The target is a putative nonribosomal peptide synthetase from Streptomyces.

Target sequence: MAERVRKIWAEVLEVTPESIDIHHGDFFELGGYSLLALQAIGRLLAEYGVGEIESVELEGALLNRLFDNPTAIGQAECLVAAGYGAGDA

Starting binder sequence: PLVWSEAEIVDLLQRALLHANAAVVAGREARAARFVRDAKNFLRRNRRSLRLSPEGSAEIISAAGNVVGALPSRRLSEAFKRLLRRILQ

A model of the two together, with the target as the first chain:
Amino acid sequence: MAERVRKIWAEVLEVTPESIDIHHGDFFELGGYSLLALQAIGRLLAEYGVGEIESVELEGALLNRLFDNPTAIGQAECLVAAGYGAGDA
Amino acid sequence: PLVWSEAEIVDLLQRALLHANAAVVAGREARAARFVRDAKNFLRRNRRSLRLSPEGSAEIISAAGNVVGALPSRRLSEAFKRLLRRILQ
Repeated sequence: MAERVRKIWAEVLEVTPESIDIHHGDFFELGGYSLLALQAIGRLLAEYGVGEIESVELEGALLNRLFDNPTAIGQAECLVAAGYGAGDA
Repeated sequence: PLVWSEAEIVDLLQRALLHANAAVVAGREARAARFVRDAKNFLRRNRRSLRLSPEGSAEIISAAGNVVGALPSRRLSEAFKRLLRRILQ
């Protein structure tokens, strides 16, 4: 579930996927900032085929979760709760 | 990414402005200020790569106008206007 998030984060942050701990790696401590978060979330929404209208609401939810718990697993959990990526496991 | 397309820059700035506005409306002024600050730093870091066409500049100005009109915080509105003046000079 969080492997896709880790891969996208690695691309956006320009680090190796292996350097990102999916449970404890903090997006902002890894060099992320608000606009990189939007880029990463945009790529996640595209990866899971989220429609344009649903993307507006889900982006806000993913941002709120990221500010509260800035981990890749937190993003994956938020996507699953919204009905995306349940079969990814 | 090492190189940002004009379309990506415009898209990210528009989304950042929308989220800054949403944060102000939700009473999260610190989060809104974070988006504005990060946008300023992003543009400063990528200044050499930023070559906005007249169409790209017009899109940013239009997006700014829509967000400024909706912002309840005059301080954040003026900070954003100041940012735009810097990148369009």

All structures and binding outcomes here are computational predictions, and none has been measured.

Round 1 makes the binder replacements p.Arg15Ile and p.Arg28Lys, and the variant ranks worse than the start, which remains the incumbent. Arg15, on the binder's first helix, lies against target Leu38, hydrogen-bonds to its backbone and forms a salt bridge with target Glu59. The binder's loop residue Arg28 has no stable contact. Isoleucine can make neither polar interaction, a plausible cost, but the variant cannot be placed reliably on the target.

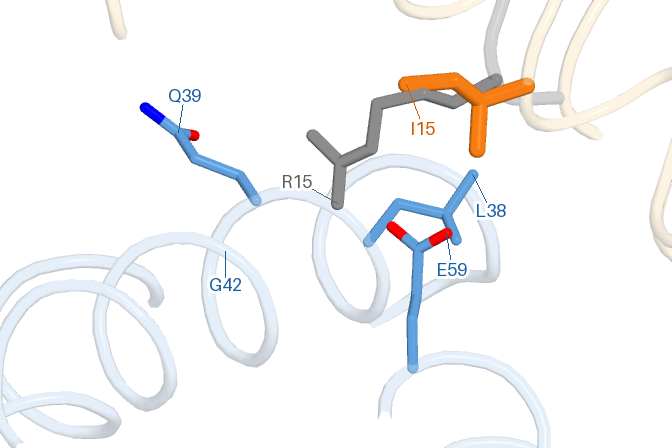
The site of p.Arg15Ile, with the old side chain in gray, the new one in orange, and target Leu38, Gln39 and Glu59 in blue. The close-ups each come from a single predicted structure, whose polar contacts are dashed; some don't hold up in repeat predictions, and the text doesn't count them.

Round 2 pairs p.Arg34Glu with p.Asp38Asn on the second helix and is computed to be strongly unfavorable. In the incumbent, Arg34 rests on target Phe28 and Phe67, while Asp38 sits against target Tyr33 and hydrogen-bonds to both the backbone and side chain of target Ser34. No dependable pose emerges. Either a carboxylate beside the aromatic rings or a poorer acceptor for the serine could be responsible.

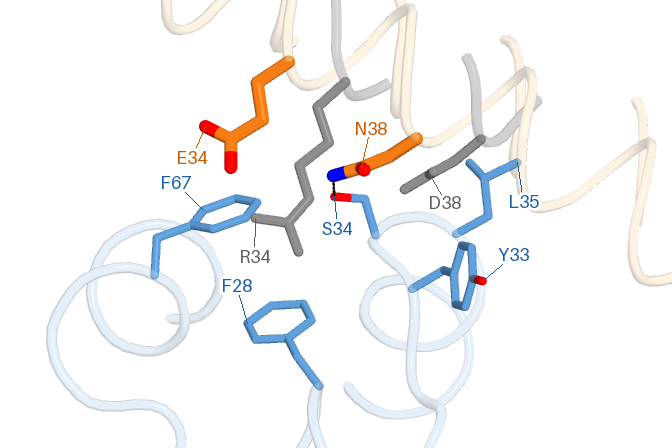
Binder replacements p.Arg34Glu and p.Asp38Asn, with target Phe28, Tyr33, Ser34 and Phe67.

In round 3, p.Leu12Ala and p.Phe42Tyr give what is expected to be a weaker binder. Binder Leu12, on the first helix, contacts target Leu38 and Gln39, and binder Phe42, on the second, meets target Tyr33 and Leu35. Alanine removes nonpolar surface and tyrosine adds a hydroxyl, so either might disturb this packing, although the new arrangement is uncertain.

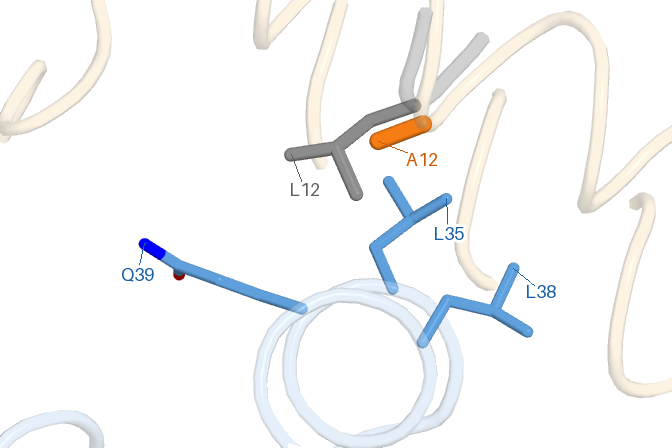
Binder replacement p.Leu12Ala beside target Leu35, Leu38 and Gln39.

Round 4 introduces p.Phe35Ile and p.Ala39Ile on the second helix and ranks far better, becoming the incumbent. Binder Phe35 reaches target Ser34, Leu38, Leu63 and Phe67, whereas isoleucine keeps only Ser34 and Phe67. Binder Ile39 merely grazes target Leu35, against which the alanine rests. Elsewhere, binder Trp4 and Leu13 pick up that leucine as binder Ala16 eases away, and Trp4 gains a hydrogen bond to target Gln39. The replaced positions gain no partners themselves, so the pair may instead help the binder seat differently. Neither can be credited alone.

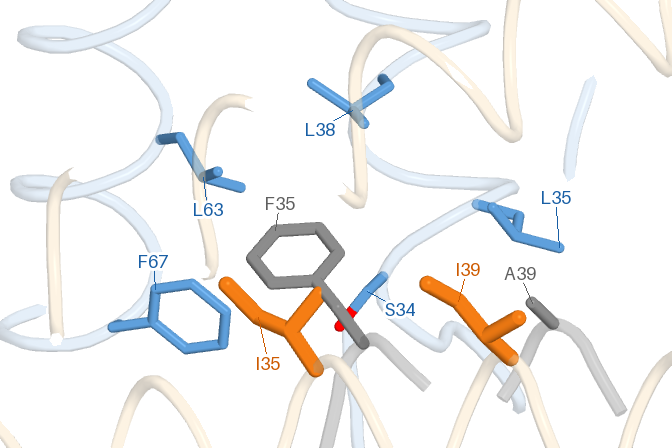
Binder replacements p.Phe35Ile and p.Ala39Ile, with target Ser34, Leu35, Leu38, Leu63 and Phe67.

Round 5, combining p.Arg15Tyr, p.Arg34Leu and p.Ile39Val, is predicted to be severely damaging. It removes the salt-bridge partner of target Glu59, shortens and neutralizes the side chain over target Phe28 and Phe67, and trims the one beside target Leu35. Without a trustworthy model of the complex, the cost cannot be apportioned.

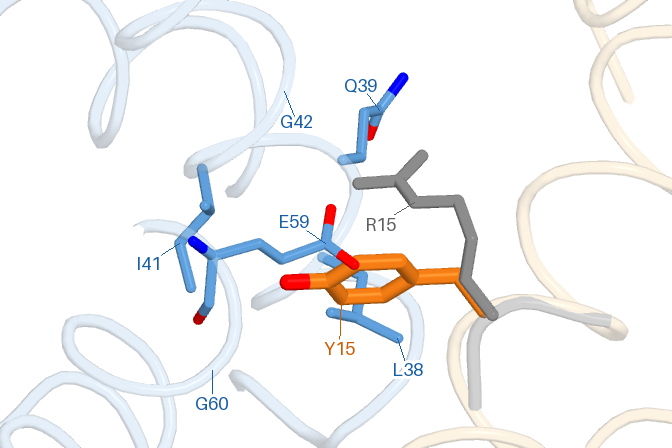
Binder replacement p.Arg15Tyr, overlaid on the incumbent's pose, near target Leu38, Gln39 and Glu59.

Round 6 puts p.Leu13Pro and p.Arg15Tyr in the first helix and is predicted to be tolerated, ranking about level with the incumbent, which stays. Proline keeps the contact with target Leu35, but tyrosine only brushes target Leu38 and gives up the arginine's polar bonds. Binder Pro1 now meets target Gln39, the backbone of binder Leu2 hydrogen-bonds to target Glu14, and binder Ala16 returns to target Leu35, while Trp4 loses its round 4 gains. The new contacts may offset the losses, so Arg15 is not indispensable in every setting.

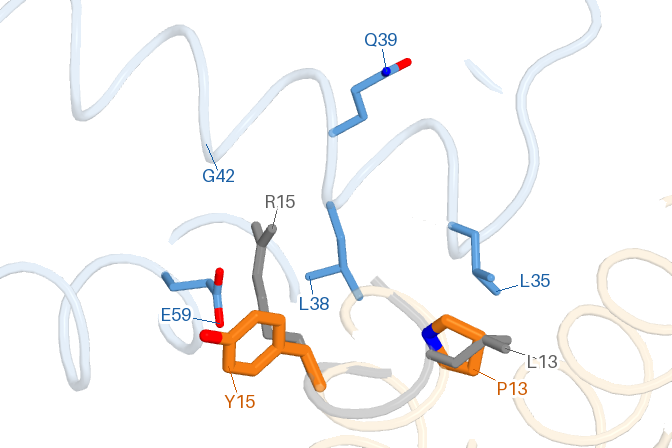
Binder replacements p.Leu13Pro and p.Arg15Tyr, with target Leu35, Leu38 and Glu59.

With p.Trp4Gln, p.Arg15Tyr and p.His19Lys, round 7 ranks far worse. The incumbent's Trp4, in the N-terminal loop, covers target Leu35, Leu36 and Gln39. Its His19, on the first helix, lies against target Leu38 and Leu63 and hydrogen-bonds to target Glu59. The variant has no reliable placement, but since Tyr15 is tolerated in round 6, suspicion falls more on the other two replacements.

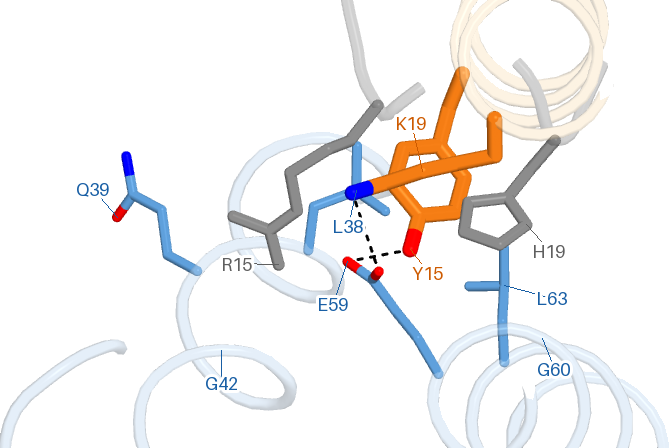
Binder replacements p.Arg15Tyr and p.His19Lys, with target Leu38, Glu59 and Leu63.

Round 8 tries p.Trp4Tyr with p.Pro72Ser and is computed to be unfavorable. Binder Tyr4 still touches target Gln39 but loses the hydrogen bond to it, along with the contacts to target Leu35 and Leu36. Binder position 72, in a loop, has no lasting contact in either form, so the smaller ring is the likelier cause.

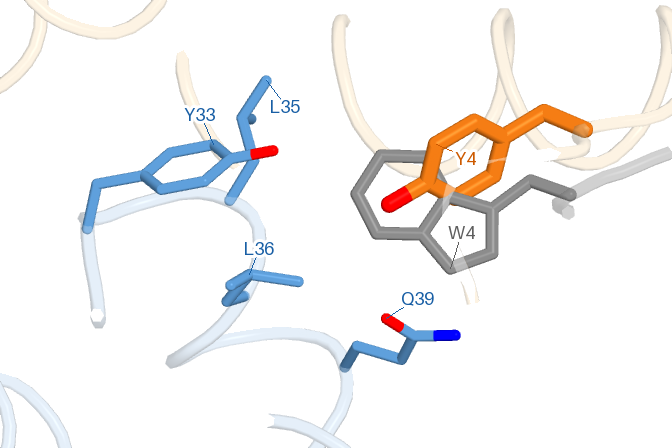
Binder replacement p.Trp4Tyr beside target Leu35, Leu36 and Gln39.

The round 9 variant, carrying p.Leu13Trp and p.Phe42Thr, is expected to be a much weaker binder. Both positions still contact target Leu35, and binder Trp4 even adds target Tyr33, so the contacts do not explain the drop. A small, β-branched threonine may cover the leucine poorly, or the new tryptophan may crowd it.

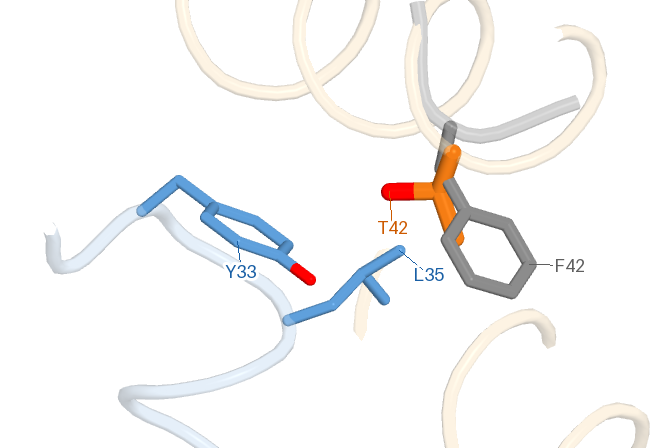
Binder replacement p.Phe42Thr, with target Tyr33 and Leu35.

Round 10 brings together p.His19Glu, p.Arg34Glu and p.Phe42Met, and it ranks far worse. The resulting pose is uncertain. In the incumbent's geometry, one new glutamate would face target Glu59, probably trading a hydrogen bond for repulsion, and the other would lie by target Phe28 and Phe67. Methionine also takes an aromatic ring away from target Leu35.

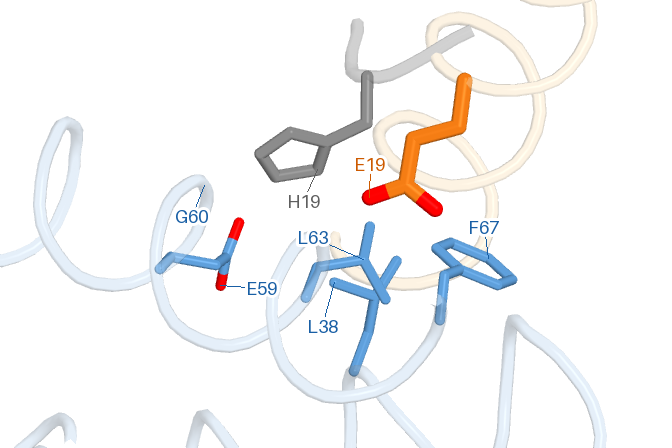
Binder replacement p.His19Glu, superposed on the incumbent's pose, with target Leu38, Glu59 and Leu63.

In round 11, p.Trp4Tyr and p.Arg31Lys are predicted to be damaging. Tyrosine keeps the hydrogen bond to target Gln39 this time but again misses target Leu35 and Leu36. On the second helix, lysine preserves Arg31's contact with target Phe67 and its salt bridge to target Asp68, yet loses the hydrogen bond to target Asn64. That may contribute, though both Tyr4 variants suggest that covering the leucines matters.

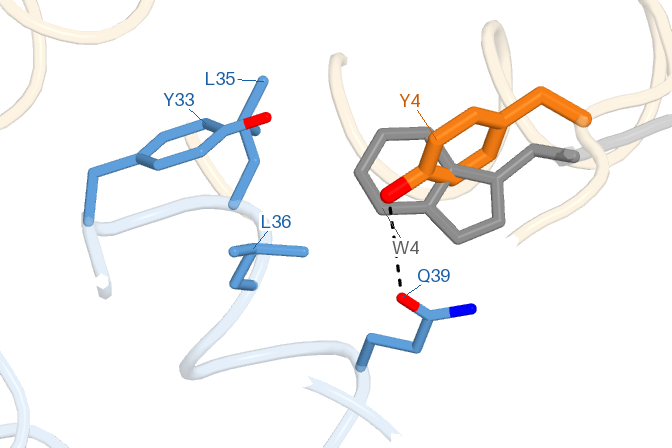
Binder replacement p.Trp4Tyr, with target Tyr33, Leu35, Leu36 and Gln39.

Round 12 applies p.Ala16Tyr and p.Arg31Val and is computed to be highly unfavorable. Binder Ala16, on the first helix, sits just within reach of target Leu35 and Leu38, where a tyrosine may not fit. Valine cannot reproduce the arginine's bonds to target Asn64 and Asp68. No credible pose is available to distinguish these explanations.

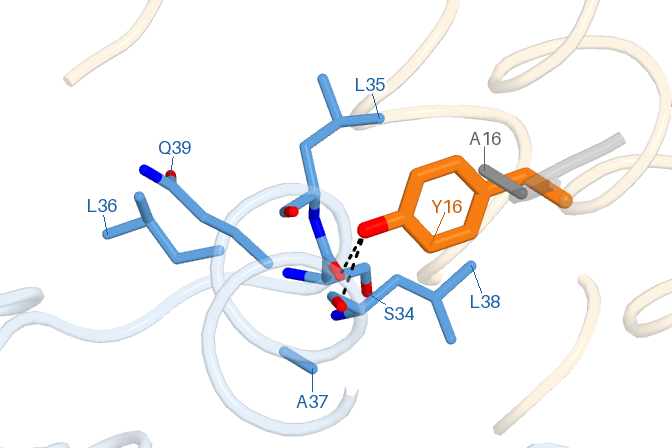
Binder replacement p.Ala16Tyr near target Leu35, Leu38 and Gln39.

Round 13, with p.Arg15Met, p.Arg31Val and p.Asp38Leu, ranks far worse. Nonpolar side chains take the place of the polar partners of target Glu59, Asn64, Asp68 and Ser34, and the binder no longer finds a well-defined position. Together, those directional bonds probably help to set its orientation.

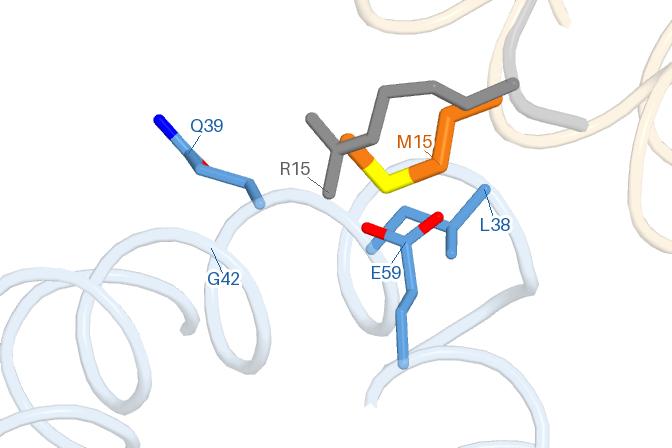
Binder replacement p.Arg15Met, overlaid on the incumbent's pose, with target Leu38 and Glu59.

Round 14 combines p.Pro1Ser, p.Leu13Thr and p.Arg34Lys, is predicted to be advantageous and supplies the new incumbent. Serine gives up a glancing contact with target Tyr33, threonine only skims target Leu35, and lysine lies on target Phe28 and Phe67 just as arginine does. Binder Trp4 gains target Tyr33. These modest shifts do not clearly explain the improvement or single out one replacement.

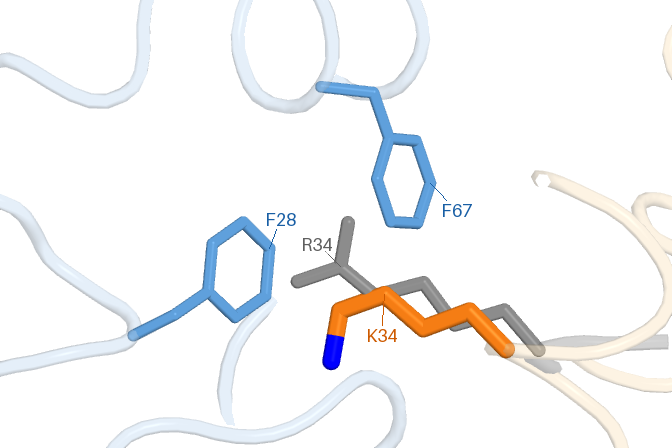
Binder replacement p.Arg34Lys, with target Phe28 and Phe67.

In round 15, p.Leu2Arg and p.Leu71Val yield what is expected to be a stronger binder, and both are carried forward. Leu2, in the binder's N-terminal loop, has no persistent contact at this stage. Arginine there forms a salt bridge with target Glu14 and hydrogen-bonds to target Gln39 and the backbone of target Val12. Meanwhile, binder Trp4 loses target Tyr33, Leu35 and its own hydrogen bond to Gln39. Binder position 71, on a strand, has no regular partner before or after, so the arginine probably drives the gain, although it is not tested alone.

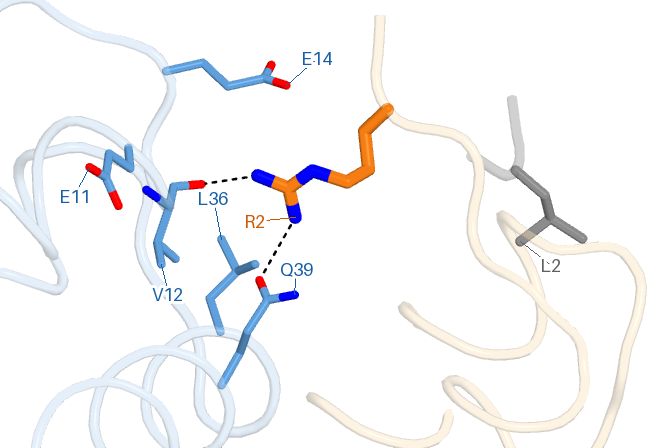
Binder replacement p.Leu2Arg, with the old binder laid onto the new pose, near target Val12, Glu14 and Gln39.

Round 16 makes p.Arg2Gly and p.Arg31Asn and ranks worse. Glycine retains only a faint touch on target Glu14, and asparagine stays on target Phe67 without bonding to target Asn64 or Asp68. Binder Arg28 takes over the salt bridge to Asp68, apparently without making up for the losses.

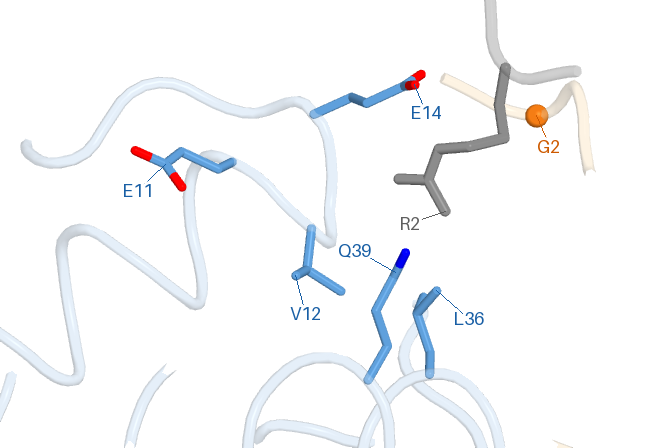
Binder replacement p.Arg2Gly beside target Val12, Glu14 and Gln39.

The best design overall is the round 15 incumbent, which ranks far better than the start and has a confidently predicted interface. It carries p.Pro1Ser, p.Leu2Arg, p.Leu13Thr, p.Arg34Lys, p.Phe35Ile, p.Ala39Ile and p.Leu71Val.

Final binder sequence: SRVWSEAEIVDLTQRALLHANAAVVAGREARAAKIVRDIKNFLRRNRRSLRLSPEGSAEIISAAGNVVGAVPSRRLSEAFKRLLRRILQ

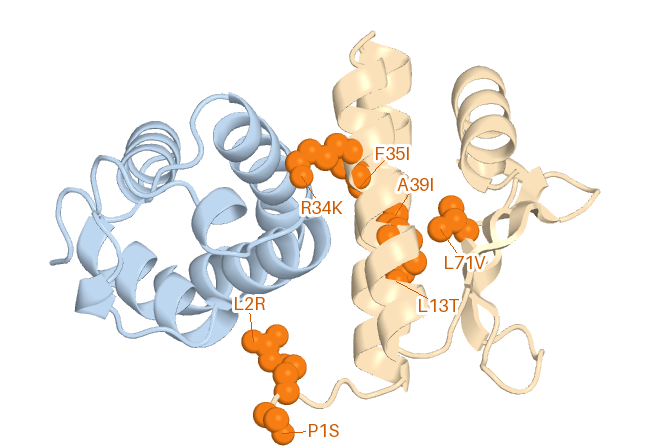
The whole final complex, with the target in pale blue, the binder in pale orange and the side chains that differ from the start as orange spheres.

The predictions favor a binder that covers the target's exposed nonpolar side chains with well-fitted ones of its own. That means Trp4 over target Leu36 and Gln39, Leu12 on target Leu38, and Phe42 against target Tyr33 and Leu35. Binder Ile35 and Ile39, which together give the largest step forward, meet target Phe67 and Leu35 respectively. At binder position 34, a long, positively charged lysine or arginine suits target Phe28 and Phe67.

Around this patch, the predictions favor specific polar partners: binder Arg2 for target Glu14, binder Arg15 and His19 for target Glu59, binder Arg31 for target Asn64 and Asp68, and binder Asp38 for target Ser34. Binder position 13 is more permissive, and position 15 accepts tyrosine in one setting. Although the evidence comes from combined replacements, the predictions disfavor a smaller side chain at binder position 4, bulk at 16, acids at 19 or 34, giving up the phenylalanine at 42, and stripping the polar bonds from 2, 31 or 38.